The target is the RNA polymerase sigma-70 region 2 domain-containing protein from Verrucomicrobiales.

Target sequence: MESESTKPEESQPYVAQLIAHQEDLRAFIHSLLPNSPSADYVLQNTNLVLWKKQKSFKQGTNFHAWAFKIARIQVQHQYDRAKRETRLVFSESLINHIANAATVNIPHERTLNILESCMNKLNDKQRHIVDARYTPGESLELHGKQTNTSPGSLRISLFRIRAILRRCVETTLAGTPS

Starting minibinder, the first parent: MSAASRRARAARAARGPLSRRDEKRFNVLRELFFGISADELDERLEALVGRPPRTYQELFRLLLAAVAALVASR

Here is the predicted structure of the unmutated complex.
């Protein structure tokens, strides 16, 4: 009577859980890294780290949360690496668009209003995380301690918040006269 | 440290401090679309425009123009 495990995800071997989550990991990473070659590289590294750290995973706990925590760390590492390479992103089409738009008179107030409007769409919990992360003099670590929230969980929340804000700003810019 | 990096830091210092609220907004926007340091952003804007931004109003205008260009290029 060895088949009494009733929770398929939590009771399955680590490798089976890793394989079962591949499509979700791929979709998640591609949503955070729209440059396809970087996203594939990050997925490969995420899988390598998940393989190397399987002994660190507490069996019977939420594999999805574990895997996505590691994926977010790898996405953050790619953001850090990409800052040496962002000159390529600032290439030909961006230079031409900025040169043409340099005379555009988007007021300073409108610029701040776009971001502020998007940040106001966050719920209070999300807004407090943003405040702790980005406000000078505030501490994400202290916020985590005060709310009994792990650093890994906060990083996952931040990536979701960033995706929300990025889409909101992009949508608002698409609807704004230039 | 490169000469461009020194100019970027000098330009940021010359603009003076932002309020904590405005610095938060700058930090969020910069990380959302570029994921680079404030110094590196100033370096890239200087390369694109020919001089560093002189005010935070100009910096935010150029940053949103760069974001709009990235969105349009997709």
């Amino acid at each position: 009577m060895e088949s009494e495990s009733t929770k398929p995800e939590e009771s399955q071997p680590y490798v089976a859980q890793l394989i079962a989550h591949q499509e979700d990991l791929r979709a998640f990473i591609h949503s955070l890294l729209p440059n396809s070659p970087s996203a594939d590289y990050v997925l490969q590294n995420t899988n390598l780290v998940l393989w190397k750290k399987q002994k660190s995973f507490k069996q019977g706990t939420n594999f999805h949360a574990w895997a996505f925590k590691i994926a977010r760390i790898q996405v953050q590492h790619q953001y850090d690496r990409a800052k040496r390479e962002t000159r390529l992103v600032f290439s030909e089409s961006l230079i031409n668009h900025i040169a043409n738009a340099a005379t555009v008179n988007i007021p300073h107030e409108r610029t701040l209003n776009i971001l502020e409007s998007c940040m106001n769409k966050l719920n209070d919990k999300q807004r407090h995380i943003v405040d702790a992360r980005y406000t000078p003099g505030e501490s994400l670590e202290l916020h985590g301690k005060q709310t009994n929230t792990s650093p890994g969980s906060l990083r996952i929340s931040l990536f979701r918040i960033r995706a929300i804000l990025r889409r909101c700003v992009e949508t608002t810019l698409a609807g704004t006269p230039s | 440290m490169s000469a461009a990096s020194r100019r970027a830091r000098a330009a940021r210092a010359a603009r003076g401090p932002l309020s904590r609220r405005d610095e938060k907004r700058f930090n969020v926007l910069r990380e959302l679309f570029f994921g680079i340091s404030a110094d590196e952003l100033d370096e890239r804007l200087e390369a694109l425009v020919g001089r560093p931004p002189r005010t935070y109003q100009e910096l935010f205008r150029l940053l949103l123009a760069a974001v709009a260009a990235l969105v349009a290029s997709r």

All structures and outcomes here are computed rather than measured, with each effect judged by comparing predicted interfaces.

## Mutant 1: L48W and A69T

If the binder is mutated from L to W at position 48 and A to T at position 69, it is predicted to bind about as strongly as before. Both residues at 48, in helix 3, touch target I95, but tryptophan trades F90 for L94. In helix 4, T69 adds a hydrogen bond to target H97 and packing against S93. The new contacts bring no net benefit, so the parent stays.

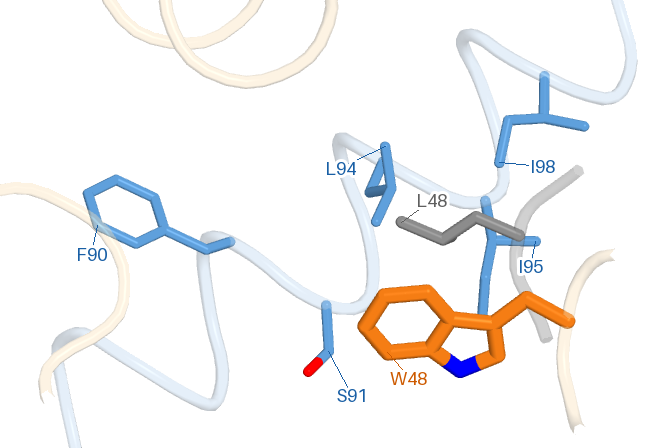
L to W at position 48, with the old side chain gray, the new one orange, and target F90, L94, I95 and I98 blue. Dashes in these pictures mark polar contacts in a single prediction; the discussion ignores those that don't recur across predictions.

## Mutant 2: D22W and V28A

With D to W at position 22 and V to A at position 28, the binder is predicted to associate far less readily than the parent. In the parent's helix 2, V28 rests against target L115 and Y134, while D22 has no stable partner. Losing the valine's packing could be costly, but the mutant has no reliable binding pose and neither mutation is tested alone. Both are dropped.

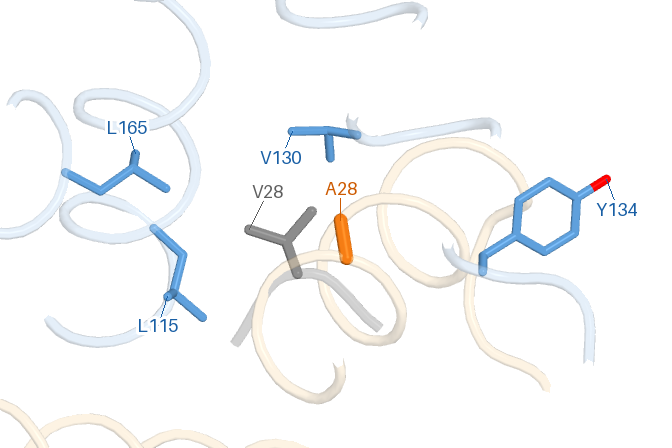
V to A at position 28, with target L115, V130, Y134 and L165.

## Mutant 3: L48I and A68R

The combination of L to I at position 48 and A to R at position 68 is predicted to enhance affinity. I48 keeps leucine's contacts with target F90 and I95 and adds I98 and A99, suggesting that its branching suits this hydrophobic patch. In helix 4, A68 only grazes target H97, whereas R68 reaches L173, albeit near the like-charged R110. Either mutation could be responsible, and both enter the new parent.

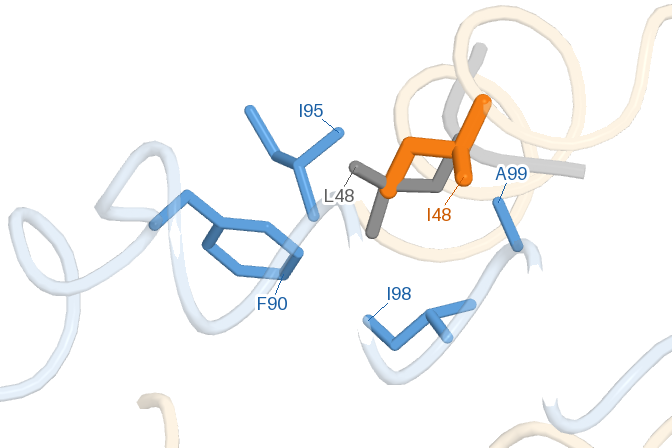
L to I at position 48, with target F90, I95, I98 and A99.

## Mutant 4: I36M and R68H

Mutate I to M at position 36 and R to H at position 68, and the binder is expected to hold on about as strongly as the parent. In a binder loop, M36 finds target F90, where I36 has no consistent contact. H68 avoids the charge conflict with target R110 but only brushes L173. Small gains and losses may cancel, and neither mutation is kept.

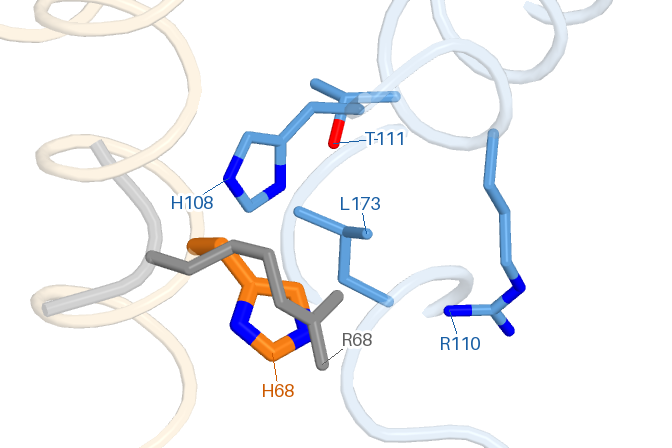
R to H at position 68, with target H108, R110, T111 and L173.

## Mutant 5: A65T

The mutant carrying A to T at position 65 is modelled to associate about as readily as the parent. This helix 4 alanine hardly reaches target A101, while threonine sits against both H97 and A101. The extra packing apparently adds little, so alanine stays.

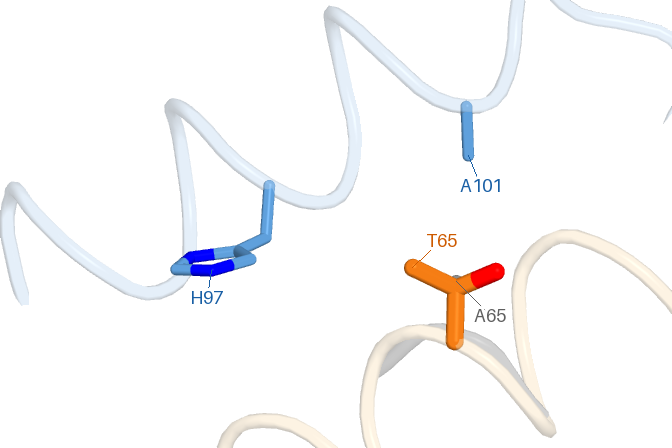
A to T at position 65, with target H97 and A101.

## Mutant 6: E46S

Changing E to S at position 46 is computed to enhance affinity. E46, in helix 3, has no lasting target contact, and serine only skims target Y79, so local contacts don't explain the gain. The binder does shift: R25 adds packing against target E116, while V28 leaves target L115, R68 loosens from target L173, and binder L32 loses its backbone hydrogen bond to target R166. This becomes the parent.

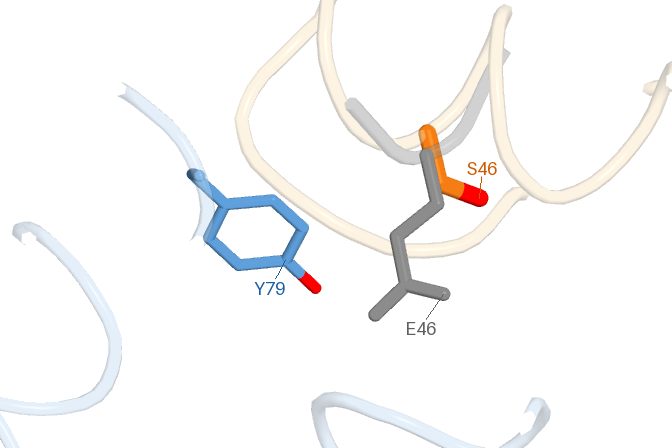
E to S at position 46 near target Y79, with the old binder laid onto the new pose.

## Mutant 7: R25Y and F33I

If the binder takes R to Y at position 25 and F to I at position 33, it is predicted to bind far less strongly. Both sit in helix 2. Y25 retains arginine's packing and adds target M119, but cannot form the salt bridge to E116. F33 lies across target R166, V169 and E170; the smaller isoleucine gives up V169 and E170, gaining L165 and backbone hydrogen bonds to R162 and R166.

The pose also moves, breaking the hydrogen bond from binder N27 to target Y134 and the salt bridge from binder E31 to target R162. Lost charge pairing and aromatic packing may both matter. The parent stays.

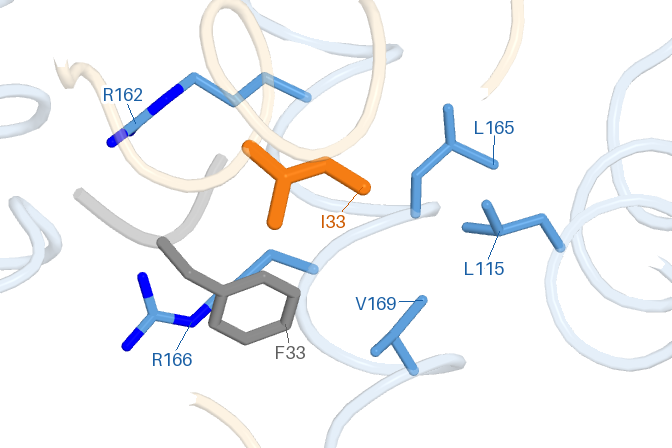
F to I at position 33 near target R162, L165, R166 and V169, with the old binder laid onto the new pose.

## Mutant 8: S46I and R74H

With S to I at position 46 and R to H at position 74, the binder is expected to associate far less readily than the parent. S46's faint contact with target Y79 disappears, as does the salt bridge from the C-terminal R74 to target E170, and the pose shifts. Histidine is shorter and mostly uncharged, which plausibly explains the lost bridge, though I46 may also contribute to the drop. Neither is kept.

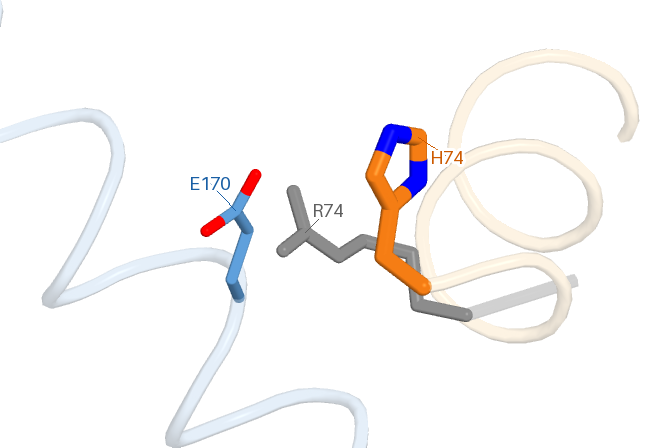
R to H at position 74, with target E170.

## Mutant 9: E43D

Swapping E to D at position 43 is predicted to be affinity-neutral. The helix 3 glutamate touches target N35, and aspartate touches both N35 and S36. With the charge preserved, the shorter side chain seems to matter little. The parent keeps E43.

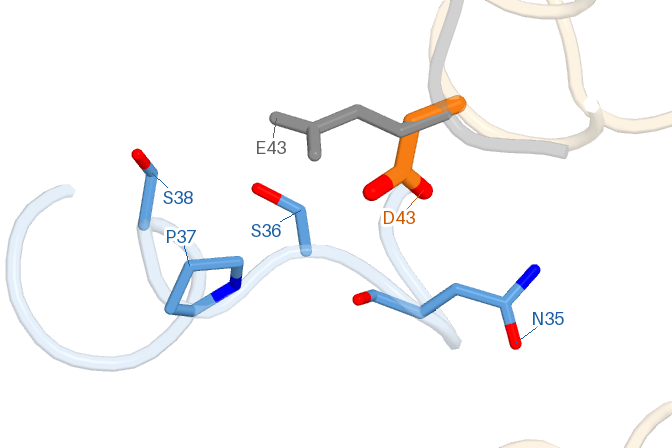
E to D at position 43, with target N35, S36, P37 and S38.

## Mutant 10: A65T and R68E

Introduce A to T at position 65 together with R to E at position 68, and the binder is predicted to bind more strongly. In the parent, A65 and R68 make only glancing contacts. Now T65 hydrogen-bonds to target H108, and E68 to H108 and T111, although binder F60 and R61 give up contacts.

Glutamate may also suit the neighborhood of target R110 better than arginine does. T65 alone is neutral in mutant 5, which hints at a role for E68, but that comparison uses a different parent and pose. Both mutations carry forward.

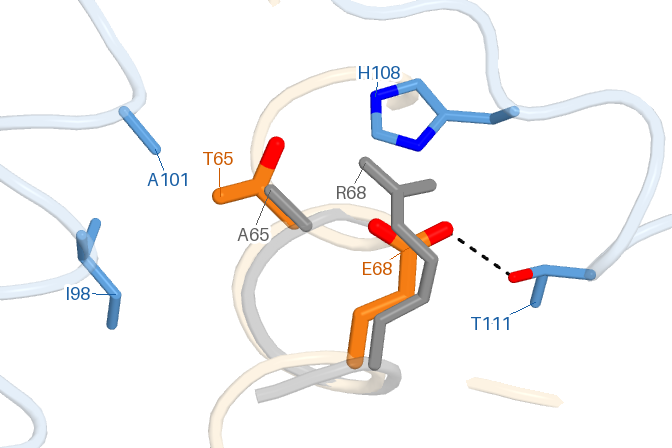
R to E at position 68 and A to T at position 65 near target A101, H108 and T111, with the old binder laid onto the new pose.

## Mutant 11: L64Y and V71E

The mutant with L to Y at position 64 and V to E at position 71 is modelled to associate far less readily than the parent. In helix 4, L64 nestles against target H108 and L112, while tyrosine meets T111 instead. V71 covers target E170, L173 and A174; glutamate retains only E170, putting like charges together. The binder shifts and T65 loses its hydrogen bond to target H108. Bulk and repulsion are both plausible causes, and the pair is dropped.

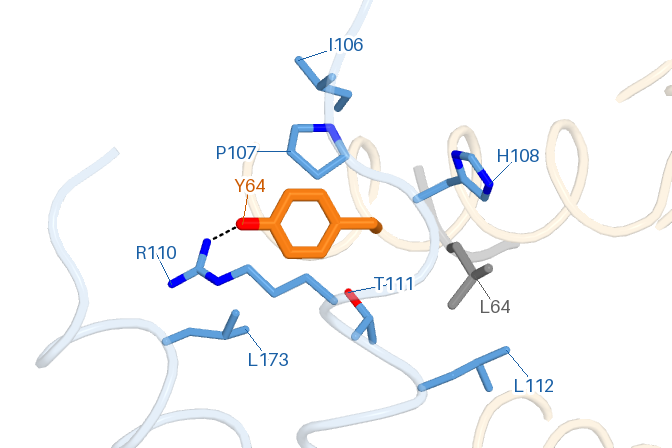
L to Y at position 64, with target H108, T111 and L112.

## Mutant 12: R44L and A66T

Together, R to L at position 44 and A to T at position 66 are computed to be affinity-neutral. R44, in helix 3, has hydrogen bonds to target Q76 and Y79 and a salt bridge to D80; leucine keeps only the packing against F90. Either residue at 66 touches target I98, and binder L32 regains its backbone hydrogen bond to target R166. The arginine's network may be worth less than it looks, or its loss may be offset. The parent stays.

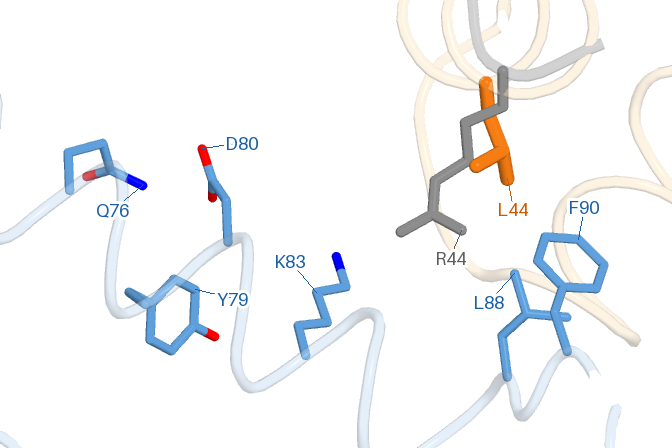
R to L at position 44, with target Q76, Y79, D80 and F90.

## Mutant 13: L32A

If the binder is trimmed from L to A at position 32, it is expected to bind about as strongly. The helix 2 leucine lies against target R162, L165 and R166. Alanine still meets R162 and makes a backbone hydrogen bond to R166, so a large side chain appears dispensable here. The parent retains leucine.

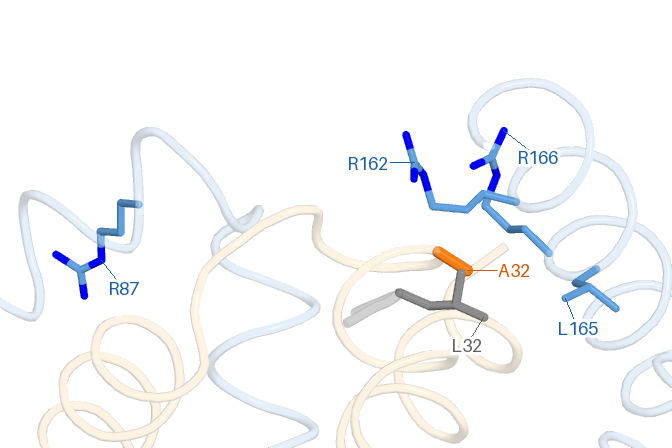
L to A at position 32, with target R162, L165 and R166.

## Mutant 14: L59Y and E68Q

With L to Y at position 59 and E to Q at position 68, the binder is predicted to associate less readily than the parent. Neither residue at 59, in helix 4, engages the target consistently. Q68 preserves the hydrogen bonds to target H108 and T111 but loses the charge and the packing against T111. That may favor glutamate, though an indirect effect of Y59 can't be excluded. Neither mutation is kept.

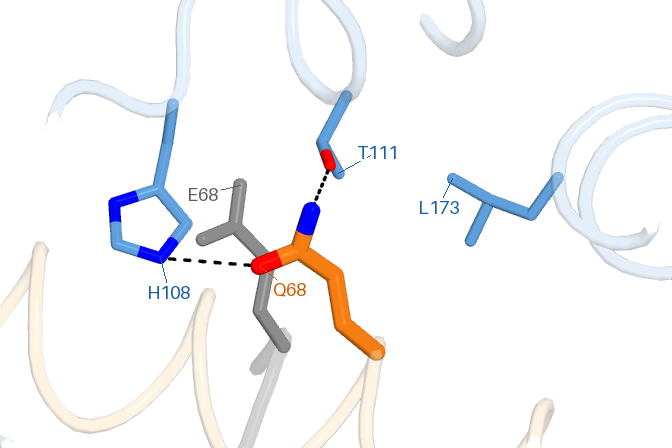
E to Q at position 68, with target H108, T111 and L173.

## Mutant 15: S2A and A13R

The pairing of S to A at position 2 and A to R at position 13 is predicted to leave affinity about unchanged. These positions, in the N-terminal loop and helix 1, have no persistent target contact before or after, which fits the outcome. Binder R44 slips off target F90 at no apparent cost, and the parent stays.

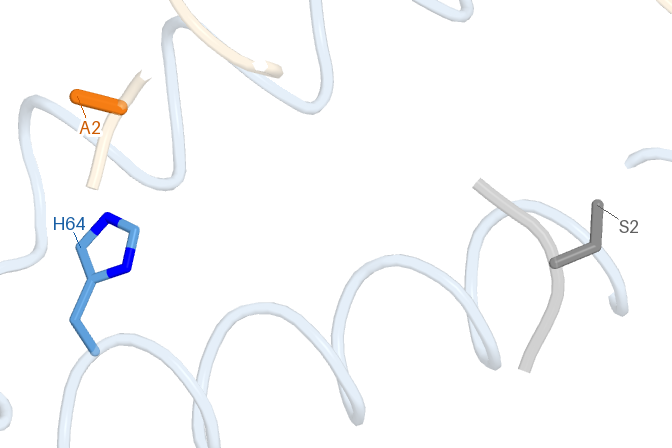
S to A at position 2, with target H64 and the old binder laid onto the new pose.

## What the predictions favor

The best design is mutant 10, which carries I48, S46, T65 and E68. Its modelled interface is confident, and it is predicted to bind far more strongly than the start.

Final sequence: MSAASRRARAARAARGPLSRRDEKRFNVLRELFFGISADELDERLSAIVGRPPRTYQELFRLLLTAVEALVASR

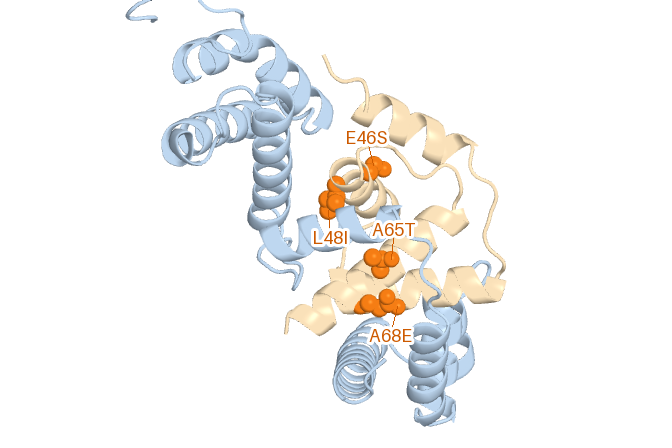
The final complex, with the target pale blue, the binder pale orange, and side chains that differ from the start as orange spheres.

In helix 2, the predictions favor charged residues around a hydrophobic center. Binder R20, K24 and E31 pair with target E138, D131 and R133, and binder R21 and R25 with target E116. Binder V28, L29 and F33 cover target Y134, L115 and V169, while position 32 tolerates alanine.

In helix 3, they favor isoleucine at 48 against target F90, I95, I98 and A99, and serine over glutamate at 46, the only gain traced to a single mutation. Helix 4 does best with aliphatic residues at 64 and 71, hydrogen-bonding T65 and E68 facing target H108 and T111, and a trailing R74 paired with target E170.

The predictions argue against shrinking binder V28 or F33, removing the positive charge at 25 or 74, enlarging 64, neutralizing E68, or placing an acid at 71 beside target E170. Each of those warnings comes from a double mutant, so treat it as a likely cause rather than an isolated one.